# Side-chain changes in a minibinder against a PWI domain-containing protein

The surface covered by the binder is mostly helical, with aromatic, aliphatic and glycine residues alongside a few polar and charged ones. It belongs to a PWI domain-containing protein from Mesangiospermae, and the sequence used may be a single domain. All structures and binding outcomes here are computed predictions, with no experimental measurements behind them.

Target sequence: MSGGFFRGTSADQDTRFSNKQAKLLKTQKFAPELEHLVDMTKVKMDVMRPWIANRVTELIGLEDEVLINFIYGLLDGKDVNGKEVQISLTGFMEKNTGKFMKELWTLLLSAQKNSSGVPQQFLDAKEEETRKKKEESDRIADEIRRTRDKESRELEQEKLKKMLASAIIWVHVLYLKTAVGRRCK

Starting 64-residue minibinder: DEIAELEEQFEEKLERYRALRARLGGDGSDEKRRRLEDKEEWFYDALDELRRRRRERRRRRRRR

Here is the predicted structure of the unmutated complex.
Amino acid sequence: MSGGFFRGTSADQDTRFSNKQAKLLKTQKFAPELEHLVDMTKVKMDVMRPWIANRVTELIGLEDEVLINFIYGLLDGKDVNGKEVQISLTGFMEKNTGKFMKELWTLLLSAQKNSSGVPQQFLDAKEEETRKKKEESDRIADEIRRTRDKESRELEQEKLKKMLASAIIWVHVLYLKTAVGRRCK
Amino acid sequence: DEIAELEEQFEEKLERYRALRARLGGDGSDEKRRRLEDKEEWFYDALDELRRRRRERRRRRRRR
Repeated sequence: MSGGFFRGTSADQDTRFSNKQAKLLKTQKFAPELEHLVDMTKVKMDVMRPWIANRVTELIGLEDEVLINFIYGLLDGKDVNGKEVQISLTGFMEKNTGKFMKELWTLLLSAQKNSSGVPQQFLDAKEEETRKKKEESDRIADEIRRTRDKESRELEQEKLKKMLASAIIWVHVLYLKTAVGRRCK
Repeated sequence: DEIAELEEQFEEKLERYRALRARLGGDGSDEKRRRLEDKEEWFYDALDELRRRRRERRRRRRRR
């Protein structure tokens, strides 16, 4: 038996990737975004966690808290390798893995570039939401004003109709009094 | 800590898969049984990865 074996490798256990995972690394397609390492210390995970939870739930059709927390655990450190993360998730996300990883890595690379640690896509979406809310608020205000103007005009028209009806009655009463008085004479 | 809690969560999920597999043993198809066995292997692989990352984190702390 050769004594050249290496017990020193057991701590890292890189050779313990299953034959399945090693084969997947060689044969699986990776989106171009995954060629880049991500420094998670530059990413504000507080904004990423809700997105990850919601997106995973949308893709697999149920909220799997264990899987979501596993993903959070994989996204740690200065040189996170997206290809290794995708391989780790393949058995859990199956057909959705590639789509999720492409979307995730696109956001992480963007967040890494921003001083805030927030993906630019999130900032752009918030700006668009604010603009839409202002437009909706302005539209509602215009509708309220139009309704009030219509009610004011209707009240004024009703007031004029009552004044005209009263004036006609007054003229009629006066005319009758004048006609009756002449005859008595 | 966080990794220990996650390991416990993974072990609980593995136990659920084992229970489901036992219920299918007499009535389930061989294909379903194989898929559950494959999932079990993925859980073990995930636990190994978490342990690797915990060791790497400890190593970085000591080098300070």

Each round makes its changes to the best design so far and is compared with that design.

## Round 1: p.Phe43Leu, p.Arg55Pro and p.Arg57Glu

The variant with these changes in helix 2, set against the starting design, is a weaker predicted binder. Neither can be placed reliably on the target, so contacts offer no explanation, although proline generally disrupts helices. The starting design stays.

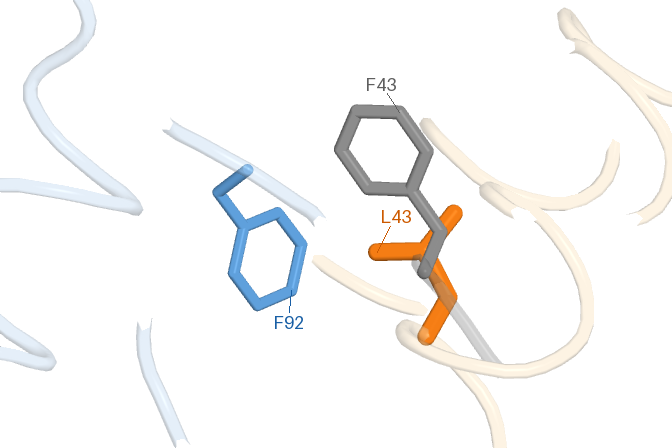
Binder p.Phe43Leu with target Phe92, showing the old side chain in gray, the new in orange and the target residue in blue. These views use one predicted model apiece and draw its polar contacts as dashes; a bond that most other predictions lack is treated as absent in the text.

## Round 2: p.Asp45Leu

Incorporating p.Asp45Leu is predicted to boost affinity. The binder now adopts a defined pose, with Leu45 of helix 2 resting against target Phe17 and Lys20. Leucine is probably easier than a carboxylate to bury beside an aromatic ring and lysine's hydrocarbon stem. The change is carried forward.

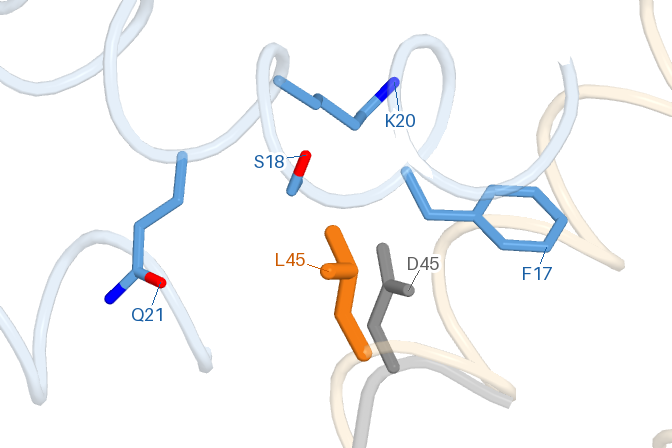
Binder p.Asp45Leu with target Phe17, Ser18, Lys20 and Gln21.

## Round 3: p.Arg57Leu

If the binder takes on p.Arg57Leu, its predicted engagement with the target is impaired. Arg57 only grazes target Asp76, yet with leucine the pose becomes uncertain. A positive charge near this acid may help even without close contact. Arg57 stays.

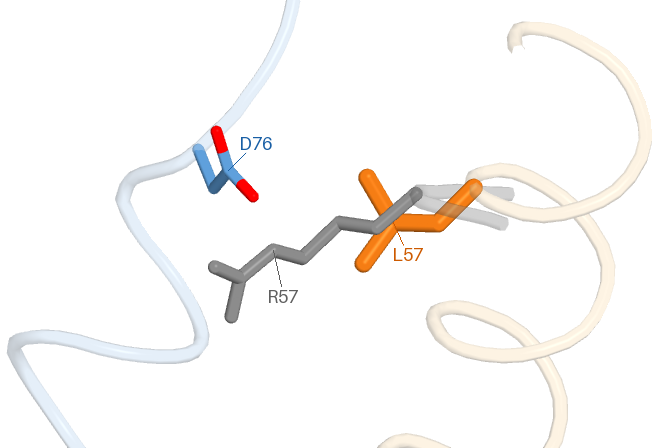
Binder p.Arg57Leu with target Asp76.

## Round 4: p.Lys39Gln and p.Arg57Met

If p.Lys39Gln and p.Arg57Met were made, modelled binding would probably be compromised. Lys39 in helix 2 brushes target Gly91 and Glu94, as Arg57 does target Asp76, and the variant has no reliable placement. Both changes remove a positive charge near an acid, so either could contribute. Neither is kept.

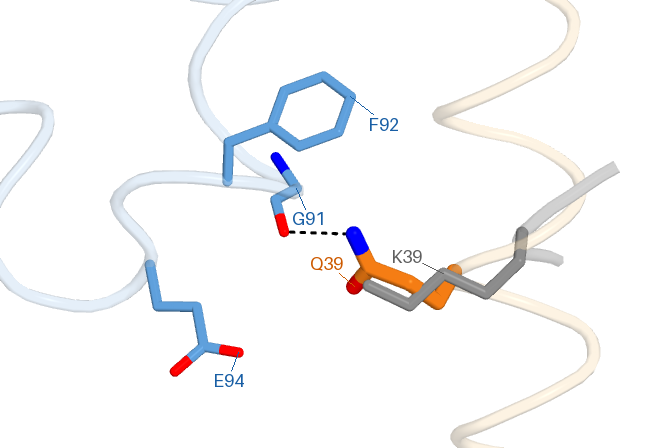
Binder p.Lys39Gln with target Gly91, Phe92 and Glu94.

## Round 5: p.Lys39Ala, p.Arg57Tyr and p.Arg60Ile

Consider p.Lys39Ala, p.Arg57Tyr and p.Arg60Ile, which together greatly worsen predicted binding. Besides neutralizing the same two positions, they remove the salt bridge from Arg60, near the end of helix 2, to target Asp76. No dependable pose remains, plausibly because charge complementarity suffers. The set is discarded.

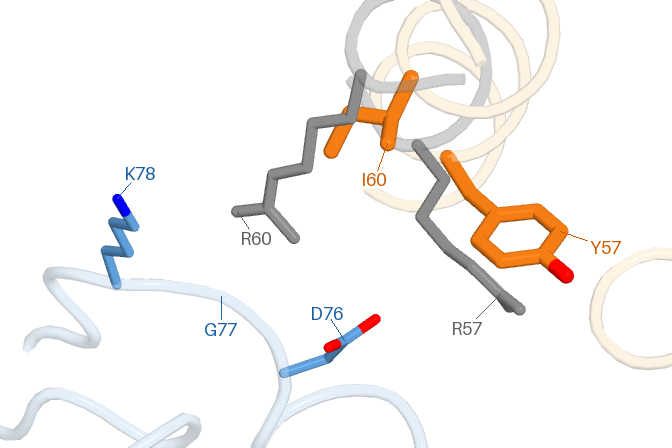
Binder p.Arg60Ile and p.Arg57Tyr with target Asp76, Gly77 and Lys78.

## Round 6: p.Phe10Glu and p.Phe43Leu

In comparison to the best design so far, the binder carrying p.Phe10Glu and p.Phe43Leu shows a large loss of predicted affinity. Phe10 in helix 1 lies against target Val66, Phe70 and Phe92, and Phe43 also meets target Phe92. The variant cannot be positioned with confidence. Burying glutamate in this hydrophobic patch is a likely cost, though the changes are not separated. Both are dropped.

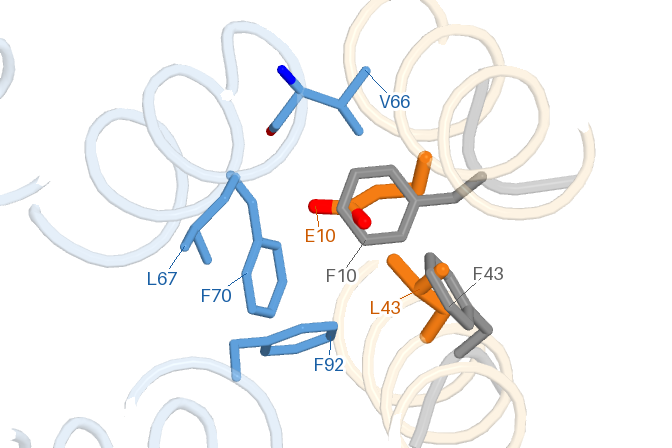
Binder p.Phe10Glu and p.Phe43Leu with target Val66, Leu67, Phe70 and Phe92.

## Round 7: p.Phe10Met

The p.Phe10Met variant, set against the best design so far, is a stronger predicted binder. Met10 keeps target Val66 and Phe70 but gives up target Phe92, while binder Trp42 gains packing against target Ile87 and Ser88. Methionine is still nonpolar, and its flexibility may let the helices settle more closely. The change is adopted.

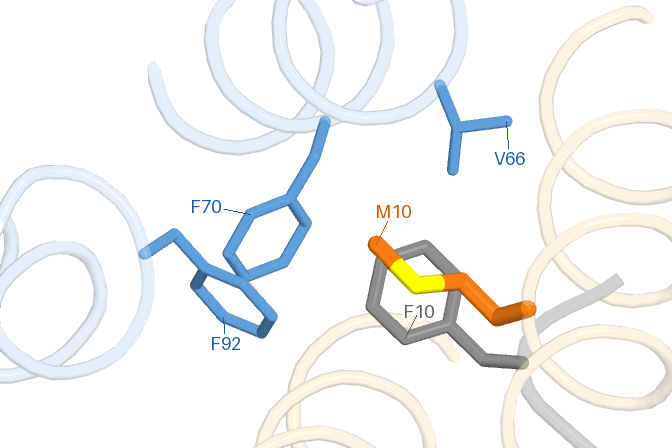
Binder p.Phe10Met with target Val66, Phe70 and Phe92.

## Round 8: p.Asp38Asn, p.Trp42Gly and p.Glu49Ile

Incorporating these changes in helix 2 is expected to boost affinity. The pose shifts, and Ile49 packs against target Phe70 and Leu74, where glutamate only skimmed Leu74. Binder Leu45 also reaches target Ile87.

Much is given up. Trp42 spans target Lys20, Leu24, Ile87, Ser88 and Thr90 through Phe92, whereas Gly42 just brushes Gly91 and Phe92. Asn38 trades a salt bridge with target Lys20 for a light touch on Gly91. Binder Lys39 loses its bonds to target Gly91 and Glu94, and binder Arg53 its packing on Leu74. A better hydrophobic fit may outweigh these losses, but no change is tested alone. All three are carried forward.

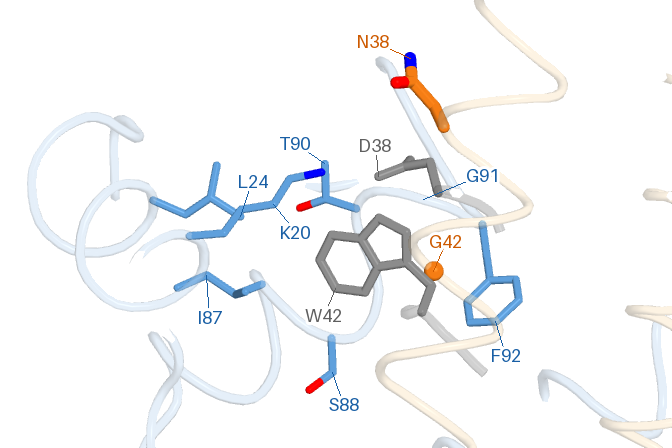
Binder p.Trp42Gly and p.Asp38Asn with target Lys20, Leu24, Ile87, Ser88, Thr90, Gly91 and Phe92.

## Round 9: p.Leu6Arg, p.Glu41Gln and p.Phe43Met

If the binder takes on these changes, its computed engagement with the target is severely impaired. Leu6 in helix 1 sits against target Val66, Asn69 and Phe70, Glu41 in helix 2 pairs with target Lys20, and Phe43 contacts target Phe92. The variant lacks a settled pose, perhaps because it both buries a charge and breaks a salt bridge. None is retained.

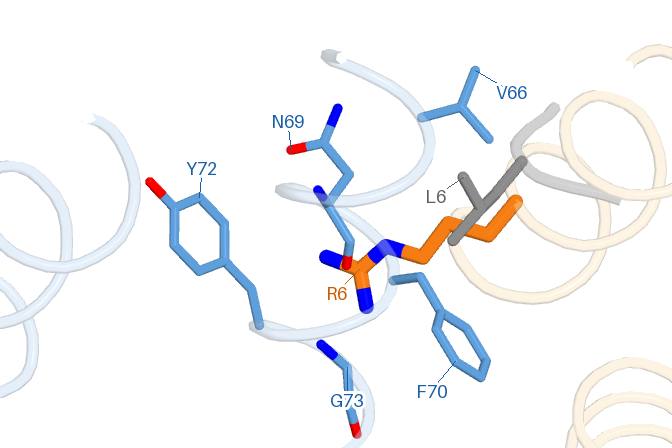
Binder p.Leu6Arg with target Val66, Asn69, Phe70, Tyr72 and Gly73.

## Round 10: p.Leu6Tyr

If p.Leu6Tyr were made, predicted binding would be badly compromised. Leucine's packing on target Val66, Asn69 and Phe70 gives way to an uncertain pose. Tyrosine, like arginine, is larger and more polar, suggesting that this site prefers a compact nonpolar group. Leu6 stays.

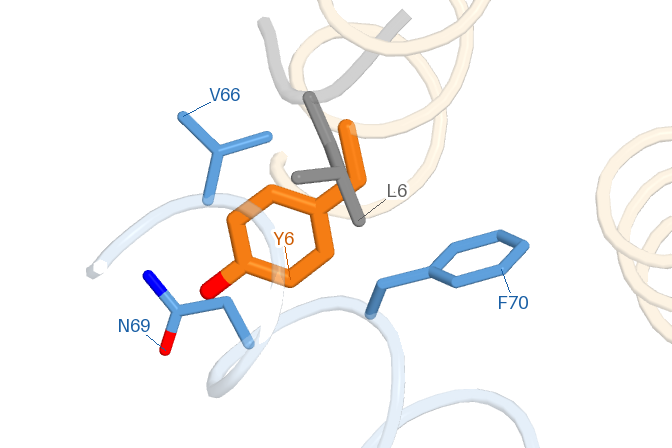
Binder p.Leu6Tyr with target Val66, Asn69 and Phe70.

## Round 11: p.Asp48Ser, p.Arg53Glu and p.Arg55Lys

Consider these changes in helix 2, which sharply worsen modelled binding. Asp48 and Arg55 have no lasting target contact, but Arg53 hydrogen-bonds to the backbone of target Gly73. Glutamate cannot donate such a bond, making it the likeliest, though unproven, reason that no reliable pose emerges. The set is dropped.

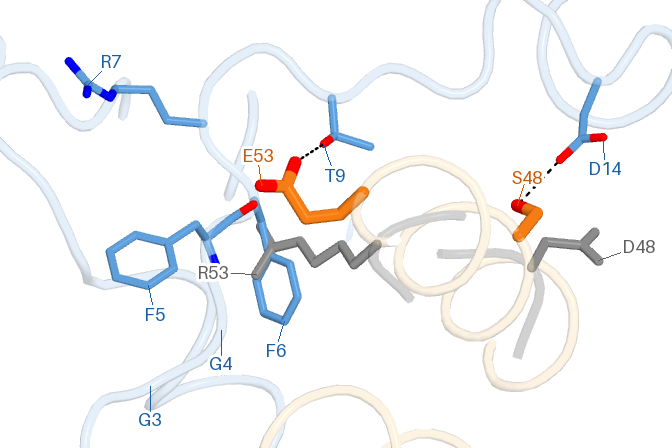
Binder p.Asp48Ser and p.Arg53Glu with target Gly3 through Arg7, Thr9 and Asp14.

## Round 12: p.Arg54Met

In comparison to the best design so far, the binder carrying p.Arg54Met shows a large loss of predicted affinity. Arg54 in helix 2 makes no persistent contact with the target, yet the variant's placement is uncertain. The contacts do not explain this result. Arg54 is kept.

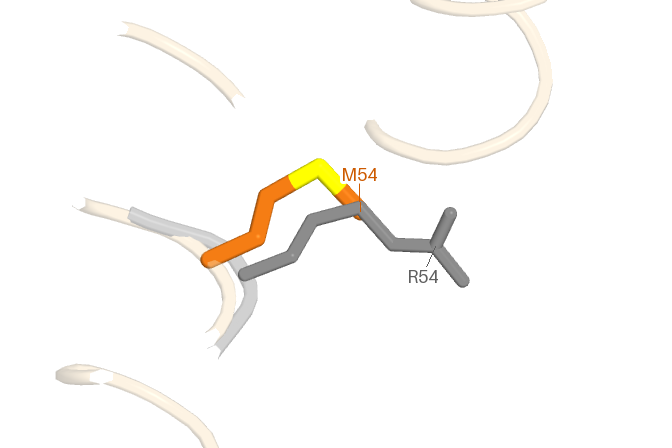
Binder p.Arg54Met, with the variant laid onto the earlier design's pose and no target residue close enough to draw.

## Round 13: p.Glu41Asp

The p.Glu41Asp variant, set against the best design so far, is a roughly equivalent predicted binder. The pose shifts, and Asp41 preserves the salt bridge to target Lys20 while also packing against it. The charge appears to matter more than side-chain length. With no clear gain, Glu41 stays.

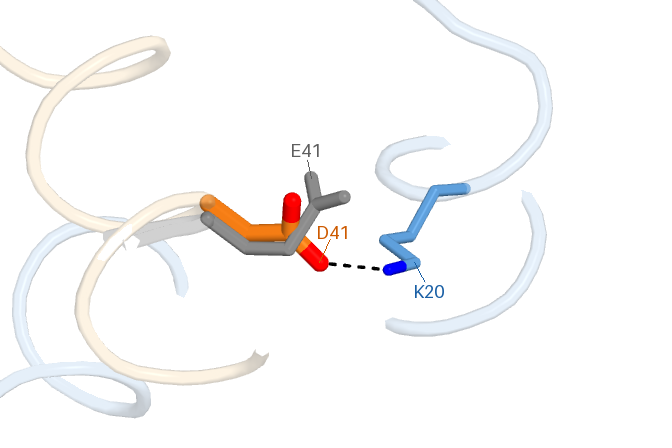
Binder p.Glu41Asp with target Lys20.

## Round 14: p.Leu50Phe

Incorporating p.Leu50Phe is predicted to reduce affinity greatly. Leu50 in helix 2 rests on target Phe70, and with phenylalanine the binder finds no dependable position. Both residues are hydrophobic, so the ring's size or shape is the probable difficulty. Leu50 is retained.

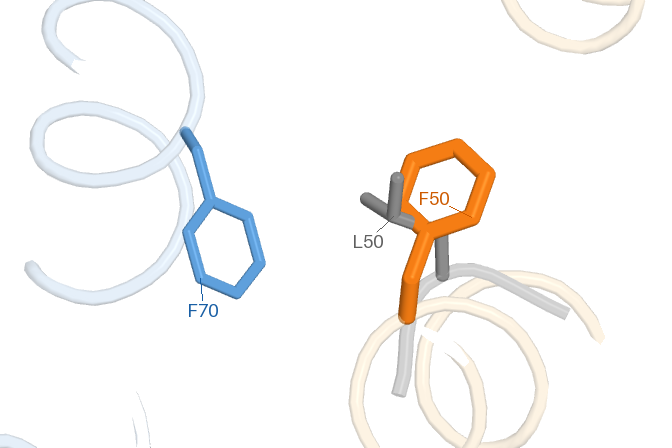
Binder p.Leu50Phe with target Phe70, the variant laid onto the earlier design's pose.

## Round 15: p.Glu2Asp and p.Phe43Ser

If the binder takes on p.Glu2Asp and p.Phe43Ser, its predicted engagement with the target is enhanced. Position 2 in helix 1 has no steady target contact with either acid. Ser43 only grazes target Phe92, against which Phe43 packs. The pose shifts, however, so that binder Lys13 meets target Phe92 and binder Asn38 hydrogen-bonds to target Glu94. Removing the ring may make room for this arrangement, although the changes are not tested separately. Both are carried forward.

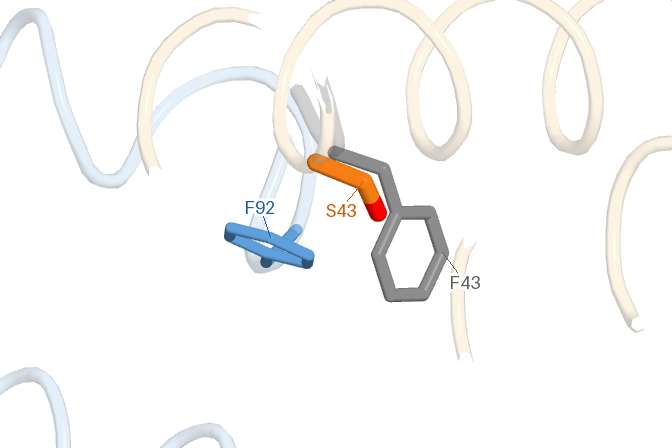
Binder p.Phe43Ser with target Phe92.

## Round 16: p.Asn38Arg and p.Leu50Val

If p.Asn38Arg and p.Leu50Val were made, computed binding would be heavily compromised. Asn38 lies against target Gly91 and bonds to Glu94, while Leu50 covers target Phe70. The variant has no well-defined pose. Arginine may be too bulky despite its complementary charge, or valine too short to replace leucine. Neither is adopted.

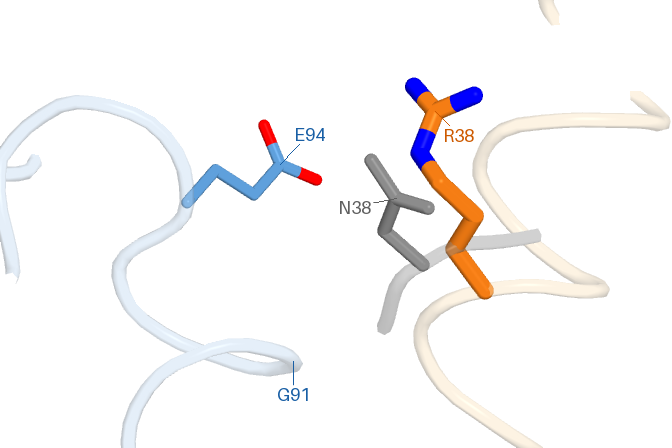
Binder p.Asn38Arg with target Gly91 and Glu94.

## Round 17: p.Asn38Asp, p.Gly42Trp and p.Ser43Phe

Consider this return to the starting residues at positions 38, 42 and 43, which worsens predicted binding. Trp42 regains its broad footprint, Phe43 packs on target Phe92, and Asp38 pairs with target Lys20 in place of Asn38's contacts. Binder Lys39 again bonds to target Gly91 and Glu94, and binder Arg53 to the backbone of target Leu74.

In exchange, binder Met10 and Lys13 lose target Phe92, and binder Glu41 loses its packing on target Lys20. The large rings may keep helix 1 away from Phe92, so a broader footprint need not mean a better fit. The reversions are discarded.

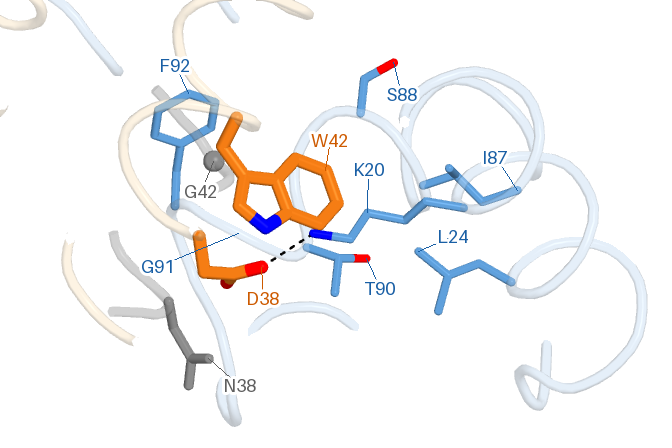
Binder p.Gly42Trp and p.Asn38Asp with target Lys20, Leu24, Ile87, Ser88, Thr90, Gly91 and Phe92.

## Round 18: p.Leu50Phe

In comparison to the best design so far, which now has Asp2 and Ser43, the binder carrying p.Leu50Phe shows a large loss of predicted affinity. Phe50 leaves target Phe70 for Gly73 and Leu74, and the pose shifts. Binder Tyr17 gains target Phe92 and binder Arg53 gains target Leu74, but binder Gln9 and Met10 lose target Val66, and the Asn38 bond to target Glu94 breaks. The ring seems to displace the binder. Leu50 stays.

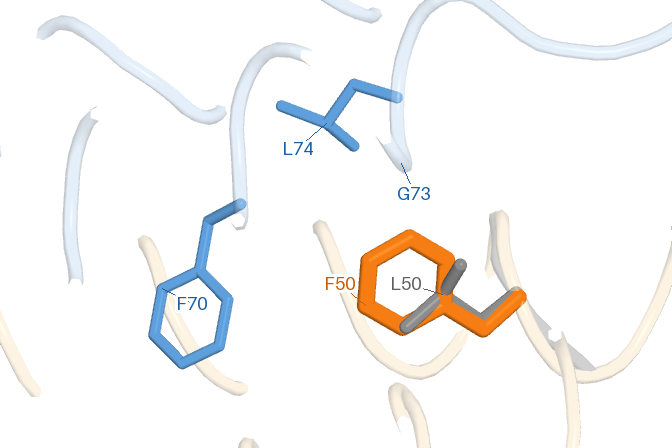
Binder p.Leu50Phe with target Phe70, Gly73 and Leu74, the old binder laid onto the new pose.

## The final design and what the target favors

The best design overall comes from round 15 and carries p.Glu2Asp, p.Phe10Met, p.Asp38Asn, p.Trp42Gly, p.Phe43Ser, p.Asp45Leu and p.Glu49Ile. It is predicted to bind far better than the start, with a confidently modelled interface.

Final sequence: DDIAELEEQMEEKLERYRALRARLGGDGSDEKRRRLENKEEGSYLALDILRRRRRERRRRRRRR

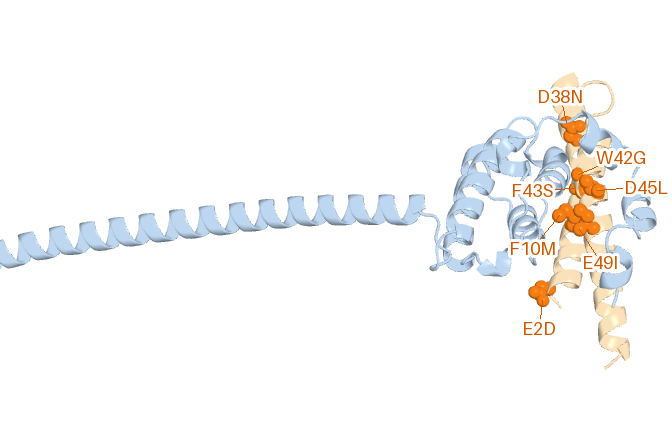
The whole final complex, with the target in pale blue, the binder in pale orange and side chains that differ from the start as orange spheres.

The predictions favor covering target Val66, Phe70, Leu74 and Phe92 with medium-sized nonpolar side chains. Binder Leu6, Met10, Ile49 and Leu50 all meet target Phe70, as does the smaller Ala46. Binder Leu45 extends the packing to target Gln21 and Ile87, and binder Gln9 lies on target Val66. Small residues at binder positions 42 and 43 are favored in combination with Asn38, apparently letting Met10 and Lys13 reach target Phe92.

Around this core, the modelled interface calls for matched polar groups. Binder Lys13 pairs with target Asp64, binder Arg35 and Asn38 engage target Glu94, an acid at binder position 41 meets target Lys20, and binder Arg53 bonds to the backbone of target Gly73.

The predictions disfavor aromatic rings at binder positions 6 and 50 and, on evidence from combined changes, charges at positions 6 and 10. They also argue against replacing the arginines toward the end of helix 2, even Arg54 and Arg57, which make little or no direct contact.